# Side-chain changes in a minibinder for an AZL_007920/MXAN_0976 family protein

Our target is an AZL_007920/MXAN_0976 family protein from Alphaproteobacteria.

Target sequence: MKHILALCAATTLALPAFAEQPVTINFAAEIDGKAFSCTETYDNLGSTDASVKGTDYRMFVSAPALIRTDGTLQPIALEQDGKWQVDDTALLDFEDGTAGCNGTGNADMNTSLRGTVPEGEYQGLAFNIAVPFEKNHGDPTLAPAPLNATGMFWNWRGGYRFVRIDMVPTDKAENGPKGWFLHLGSTMCKAASKTEAPSACANPNNLSVTFAEFDPVSNLVVIDPAPVVAEADLRINAADTSPGCMSFPGDADCVTVMEKLGMAYEDIPAGPQQLVSVR

Starting binder: LPGEYKILGFGSNDIKTDEDYDKFMLMANHELEHPENFNEEELEKLKELVPLLIQVYGTPKGSEEYERLNKEFIEKFDRLAEKVEKRKARE

Here is the predicted structure of the unmutated complex.
Amino acid sequence: MKHILALCAATTLALPAFAEQPVTINFAAEIDGKAFSCTETYDNLGSTDASVKGTDYRMFVSAPALIRTDGTLQPIALEQDGKWQVDDTALLDFEDGTAGCNGTGNADMNTSLRGTVPEGEYQGLAFNIAVPFEKNHGDPTLAPAPLNATGMFWNWRGGYRFVRIDMVPTDKAENGPKGWFLHLGSTMCKAASKTEAPSACANPNNLSVTFAEFDPVSNLVVIDPAPVVAEADLRINAADTSPGCMSFPGDADCVTVMEKLGMAYEDIPAGPQQLVSVR
Amino acid sequence: LPGEYKILGFGSNDIKTDEDYDKFMLMANHELEHPENFNEEELEKLKELVPLLIQVYGTPKGSEEYERLNKEFIEKFDRLAEKVEKRKARE
Repeated sequence: MKHILALCAATTLALPAFAEQPVTINFAAEIDGKAFSCTETYDNLGSTDASVKGTDYRMFVSAPALIRTDGTLQPIALEQDGKWQVDDTALLDFEDGTAGCNGTGNADMNTSLRGTVPEGEYQGLAFNIAVPFEKNHGDPTLAPAPLNATGMFWNWRGGYRFVRIDMVPTDKAENGPKGWFLHLGSTMCKAASKTEAPSACANPNNLSVTFAEFDPVSNLVVIDPAPVVAEADLRINAADTSPGCMSFPGDADCVTVMEKLGMAYEDIPAGPQQLVSVR
Repeated sequence: LPGEYKILGFGSNDIKTDEDYDKFMLMANHELEHPENFNEEELEKLKELVPLLIQVYGTPKGSEEYERLNKEFIEKFDRLAEKVEKRKARE
């Protein structure tokens, strides 16, 4: 009787056949294969082998999923921590808010996704480098964390920066560029009126990432802008432009950068994305 | 002449579409955080110009308020653009 009643309560515990297992996806921020910090200098960046320091390094990840052994996706149920993760969206923050990162970010950092999946066998990882459209065009002053990070917000029509990696060339002429900025986000977004949220973006710029083989225990996702900017000259700033690539059409610096981010750019087709890899 | 001088690749007459507005505002707000094209005095003028453009953009075209705000915007824009271009020409 007690043993049978424990097994009948264990039929609710047999629902632990649907029990969850914790999962952590670790990310490493690097520049040219070296760990990012707000104080480190990095050499051999871009087409002219610039020396740079990094002053910001943040990225949104959304819809993270493990890939089952049959190739189907299992969404990771992200921990709703009130700070870094909301619904299926997380902010990775590798800048430390110190003077080396212009004192403008967050003193706390976030280098992982944390959540659960059903117990089972998994072989791979998928996620988007994006804020989902339905979250991308709200008011950041009213949004739940991490979507209240105004330093990641562009404007109400385009929404958030999905990627913000800010570099400063350190081996330039005195009158050379003061920064070089890699910002990915949606562009060419249209609303029915100036008082309505956008209904679509011609350039969503959502980067879908799939790693067919990935073990959360032994692997990490490496972020590195060096391959992405390899054909750009970080020592120059064309007159009357923002230095770097901020995803907007009509920027000569974006052509090779957006292609290497896996984004189509104007009439240039996307290439394979080179921003993230597995170690 | 209005629109003769440029800042961030725009003359005062070049902010016509939603896309022009978005691009200019993104570049201008970025400059306020990370100055590249403006000195300290010019940045203070840019900081004044941005809220004014927001007001112009949000005001119905053809209204008296629009005409007043847009005239003020053009004057301030052109003054800043001339100042920036003259400085860069000396450099």

Every structure and binding effect here is computed, not measured in a laboratory.

## M25->L

We begin with M25->L, which ranks worse than our baseline, the starting binder. M25, in helix 1, has no consistent contact with the target, and the mutant cannot be placed reliably, so contacts don't explain this result. We keep methionine.

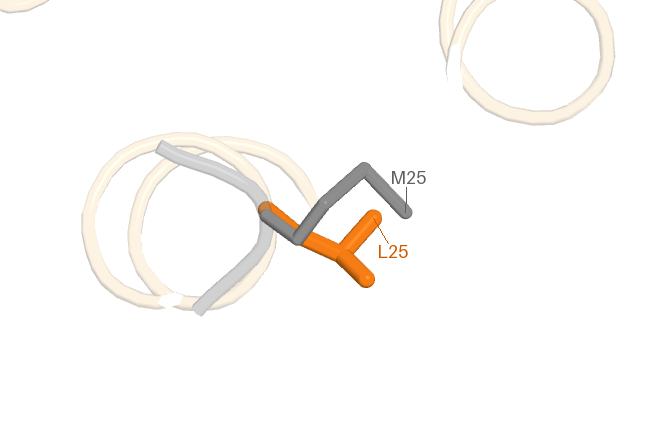
M25->L, with the old side chain gray and the new one orange; target residues, blue elsewhere, are too distant to appear. The close-ups each come from a single predicted structure, whose polar contacts are dashed; some don't hold up in repeat predictions, and the text doesn't count them.

## L8->F

With L8->F, predicted binding is essentially unchanged. Leucine and phenylalanine both just graze target D240 from a loop, so the ring probably has little to bury itself against. Binder H30 picks up target P243, but the baseline stays.

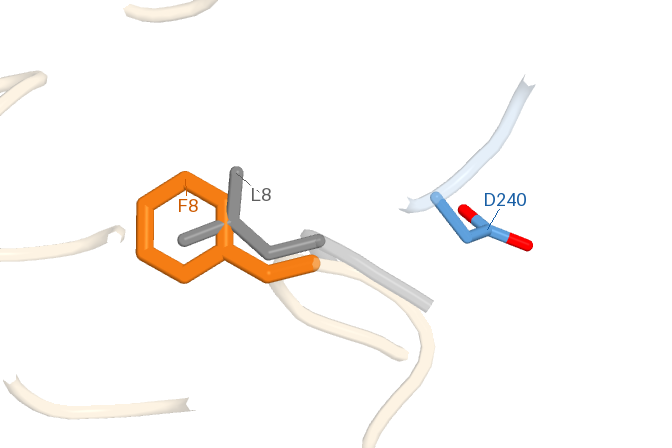
L8->F beside target D240.

## E36->D/Y57->W

The pair E36->D/Y57->W is predicted to be harmless, with no gain to carry forward. At loop position 36, the shorter acid keeps a hydrogen bond to the backbone of target K178, and trades packing against P177 and P243 for a hydrogen bond to N237. In helix 2, tryptophan still rests against target K194 but loses tyrosine's hydrogen bonds to K194 and R157. Those bonds may be dispensable, or the changes may offset each other.

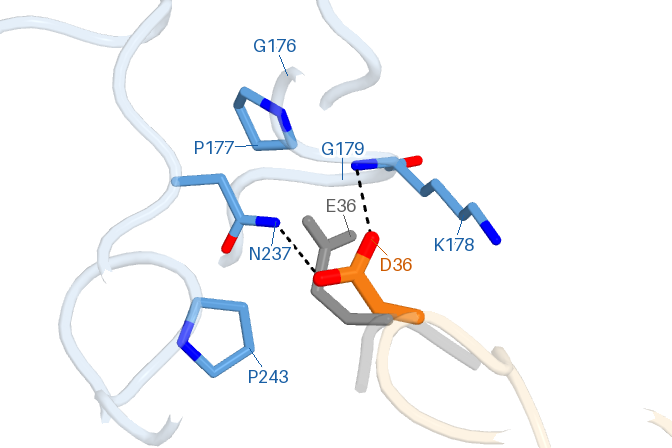
E36->D among target P177, K178, N237 and P243.

## G9->N/E36->N

G9->N/E36->N is strongly disfavored by the calculation, and no dependable complex emerges. In the baseline, loop residue G9 only brushes target D240, while E36 holds target K178. Glycine may permit a necessary bend, or the charge at 36 may matter; we cannot separate the two.

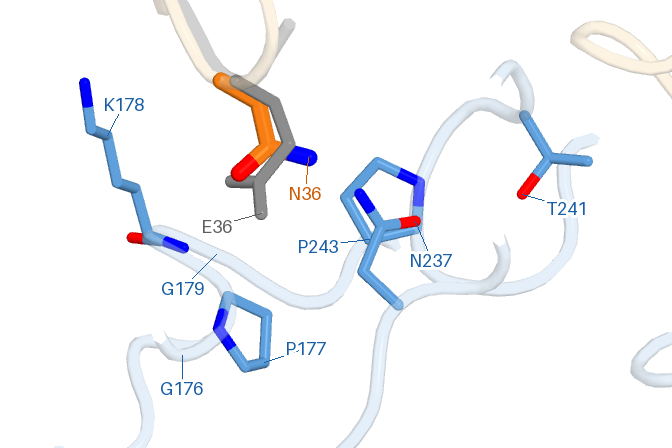
E36->N, overlaid on the baseline pose, near target P177, K178 and P243.

## H34->E/Y57->H

For H34->E/Y57->H, predicted binding is greatly reduced. Binder H34, in a loop, hydrogen-bonds to target R164 and lies against F181, while binder Y57 engages target R157 and K194. The mutant's placement is uncertain. Losing the ring beside F181 is a plausible cost, though either change could be responsible.

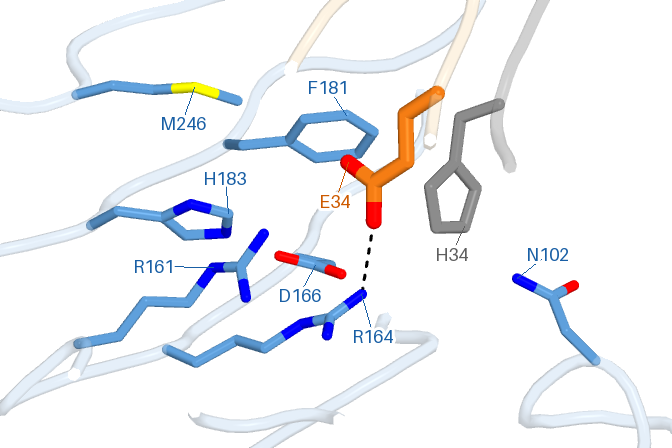
H34->E near target R164, D166 and F181.

## E36->I

The E36->I mutant is predicted to bind more weakly, and has no trustworthy bound model. An isoleucine side chain cannot hydrogen-bond to the backbone of target K178. Since aspartate is tolerated and asparagine appears in a disfavored pair, this loop may prefer an acid.

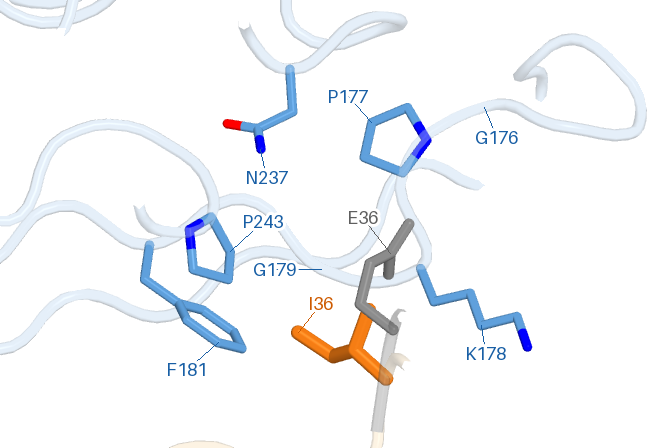
E36->I beside target P177, K178 and P243.

## E19->Y/G58->Y

E19->Y/G58->Y is predicted to bind more tightly and becomes the baseline. In helix 1, position 19 gives up a salt bridge to target K190 but keeps M188. Its new ring also covers target F248 and P249, with a hydrogen bond to the P249 backbone.

Now look at helix 2. Where glycine makes no lasting contact, Y58 lies against target W156, A192, S193 and K194 and hydrogen-bonds to R157. Elsewhere, binder Y21 gains target R157 as binder D18 loses it, and binder K23 and M27 reach target D240. Both tyrosines offer a broad surface with a polar tip, which probably suits these mixed patches, but they arrive together and neither gets sole credit.

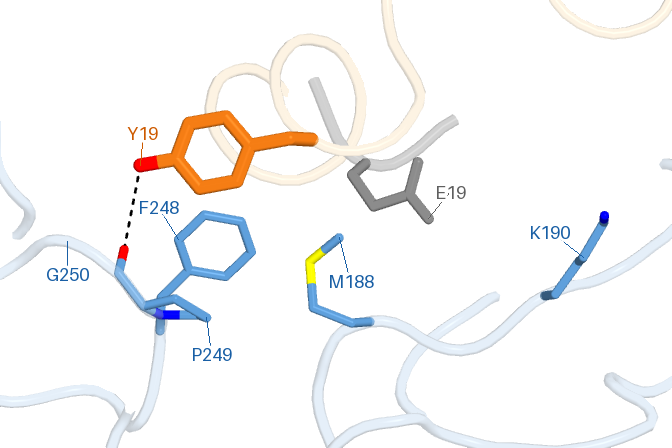
E19->Y among target M188, K190, F248 and P249.

## G9->Y

G9->Y ranks far worse than the new baseline, with no reliable placement. Glycine hardly meets target D240, so there is little contact to lose. More likely, the loop needs glycine's small size or backbone freedom, which would also fit the earlier pair containing G9->N.

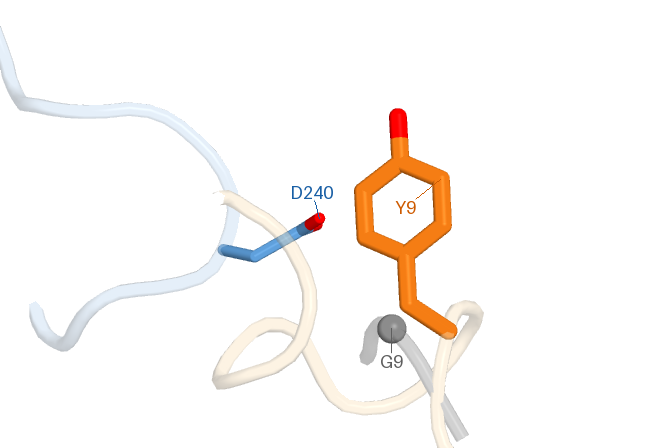
G9->Y, overlaid on the baseline pose, near target D240.

## M25->L

We return to M25->L, and this time predicted binding is about unchanged. Unlike methionine, leucine skims target R157, while binder Y21 loses its packing there. We retain M25, but notice that the same change can fare differently on different baselines.

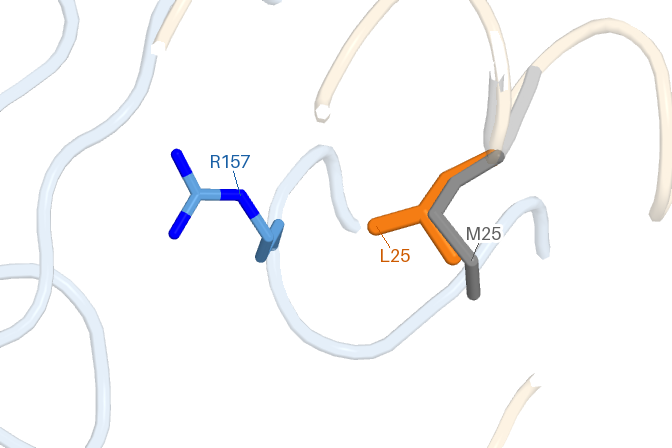
M25->L beside target R157.

## K23->G/H34->Y

With K23->G/H34->Y, predicted binding is sharply reduced and the bound arrangement is uncertain. Binder K23 normally leans on target F248 and hydrogen-bonds to the D240 backbone. Glycine removes that side chain and may loosen helix 1, while tyrosine adds bulk beside target R164 and F181. Either could contribute.

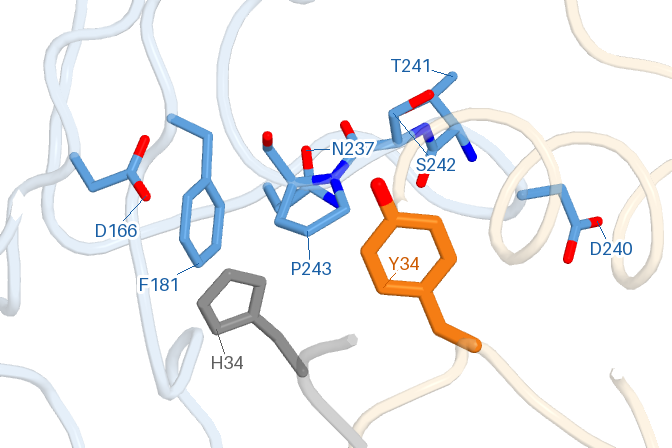
H34->Y, overlaid on the baseline pose, near target D166, F181 and P243.

## Y58->V

Y58->V ranks about level with the baseline, so tyrosine stays. Valine gives up the ring's contacts, including the hydrogen bond to target R157, and touches T195 instead, while binder Y57 settles against target K194. Perhaps these contacts compensate, or perhaps Y19 supplies much of the earlier gain.

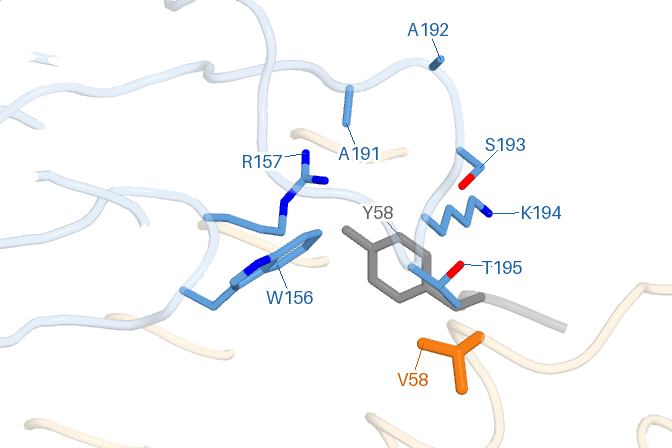
Y58->V among target W156, R157, K194 and T195.

## Q55->D

Q55->D is favored by the calculation, and we carry it forward. Glutamine, in helix 2, only grazes target K194, whereas aspartate forms a salt bridge with it. Binder Y58 also gains a hydrogen bond to the backbone of target A191. Pairing the charges probably helps seat the helix against this target loop.

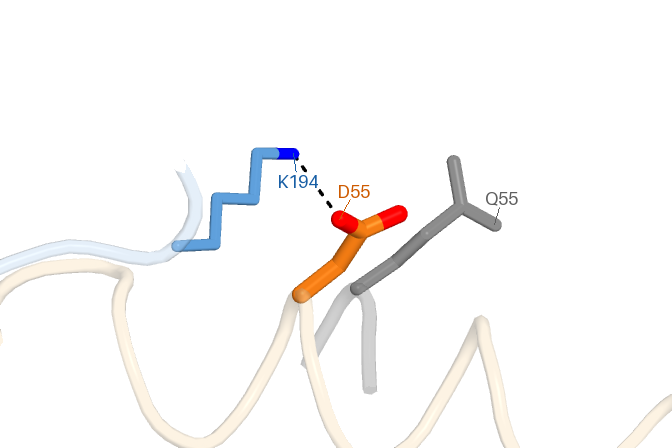
Q55->D beside target K194.

## Y19->R/H34->Y

Together, Y19->R/H34->Y are predicted to be harmful. Arginine preserves packing against target M188, F248 and P249, but exchanges the P249 hydrogen bond for a salt bridge to E266. Binder Y34 keeps histidine's partners, target R164 and F181, and adds a hydrogen bond to D166. These reasonable-looking contacts don't explain the drop, and we keep neither change.

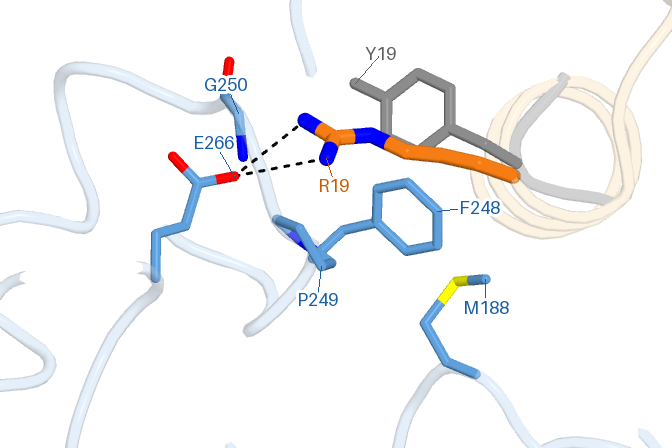
Y19->R among target M188, F248, P249 and E266.

## D22->P

D22->P is predicted to bind much more weakly, and yields no convincing complex. Aspartate forms a salt bridge with target R157 and touches F248. Proline removes the charge and, lacking a backbone amide hydrogen, probably distorts helix 1 as well.

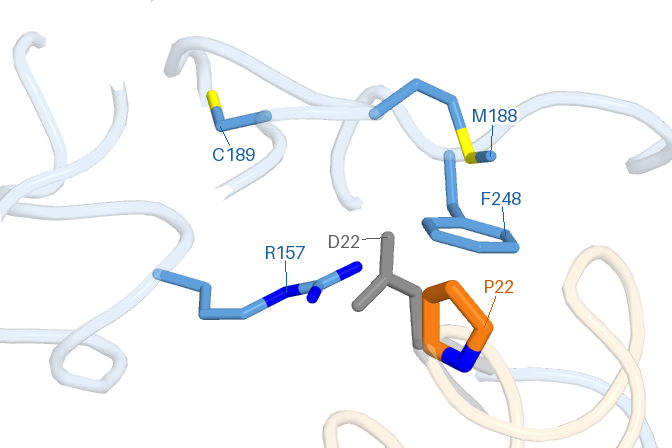
D22->P, overlaid on the baseline pose, near target R157 and F248.

## Y21->F

With Y21->F, predicted binding is improved, and this mutant becomes the baseline. The helix 1 ring still lies against target R157 and now reaches W156 too. Binder I54 also meets that tryptophan, and binder Y58 gains packing against target A191. Removing the hydroxyl may let these nonpolar surfaces fit together more closely.

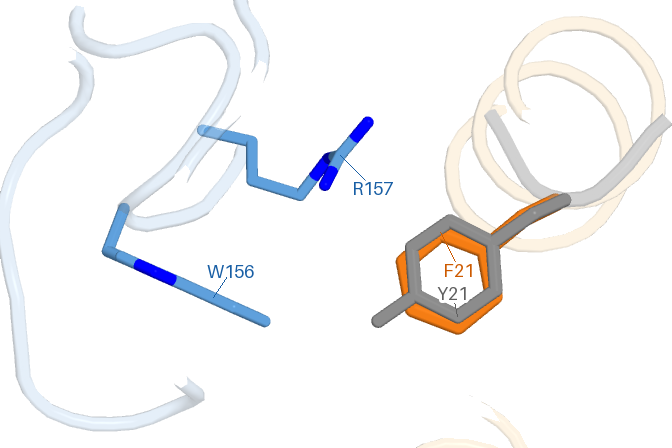
Y21->F beside target W156 and R157.

## Y57->W

Y57->W is predicted to be harmless, but we don't adopt it. Either ring makes only glancing contact with target R157, so the extra bulk seems to have little to do. Binder F21 loses target W156 without a clear penalty, which cautions us against crediting that contact alone for the previous gain.

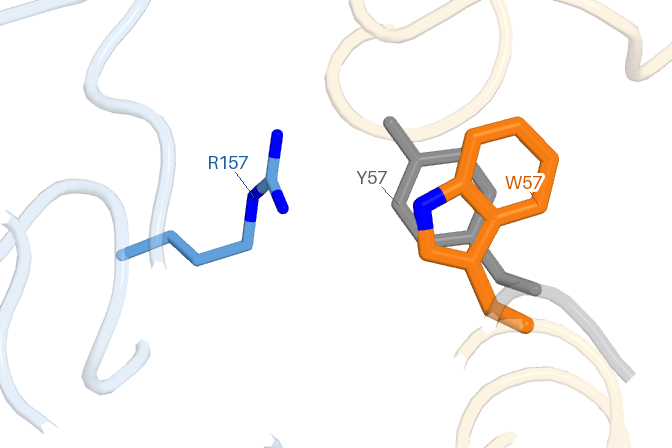
Y57->W near target R157.

## D22->W

D22->W ranks worse than the baseline. Tryptophan spreads over target R157, M188, C189 and F248, but sacrifices the salt bridge. Although binder N29 gains target W154 and N155, binder F21 loses target W156 and R157, and binder Y58 loses its hydrogen bond to that arginine. Added packing apparently cannot replace a compact acid and the arrangement around it.

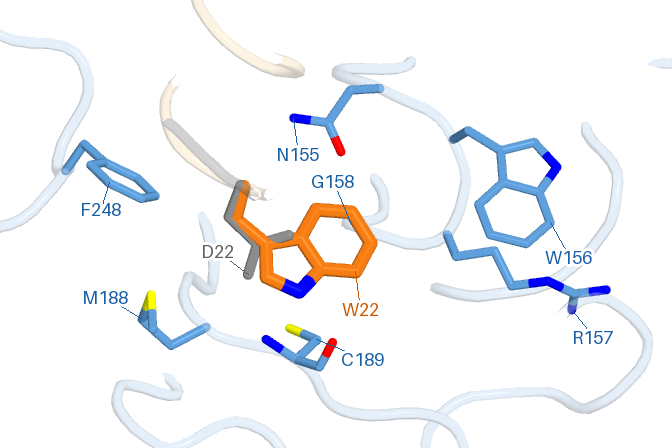
D22->W among target R157, M188, C189 and F248.

## E19->Y/Y21->F/Q55->D/G58->Y

Our best design carries E19->Y/Y21->F/Q55->D/G58->Y. It ranks far better than the start, and its interface is modelled with confidence.

Final binder: LPGEYKILGFGSNDIKTDYDFDKFMLMANHELEHPENFNEEELEKLKELVPLLIDVYYTPKGSEEYERLNKEFIEKFDRLAEKVEKRKARE

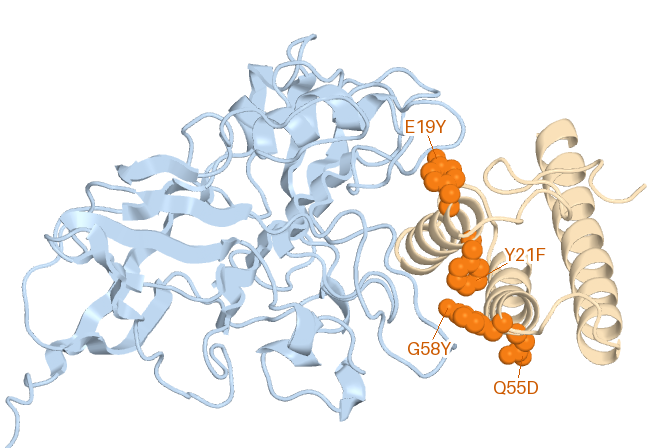
The whole final complex, with the target pale blue, the binder pale orange and the changed side chains as orange spheres.

So what does this target want? The predictions favor a helix 1 that lays Y19 across target M188, F248 and P249, places a nonpolar ring at 21 beside target W156, and offers a small acid at 22 to target R157. Binder L26, M27, H30 and E33 continue this face in the model, though no mutant tests them. In helix 2, the predictions favor aspartate at 55 opposite target K194, and accept tyrosine or valine at 58.

In the binder's loops, they favor keeping glycine at 9 and probably an acid at 36. Keeping K23 and H34 also looks prudent, although that evidence comes only from paired changes. They argue against proline or tryptophan at 22, isoleucine at 36 and a larger residue at 9, and against assuming that more contact means tighter predicted binding.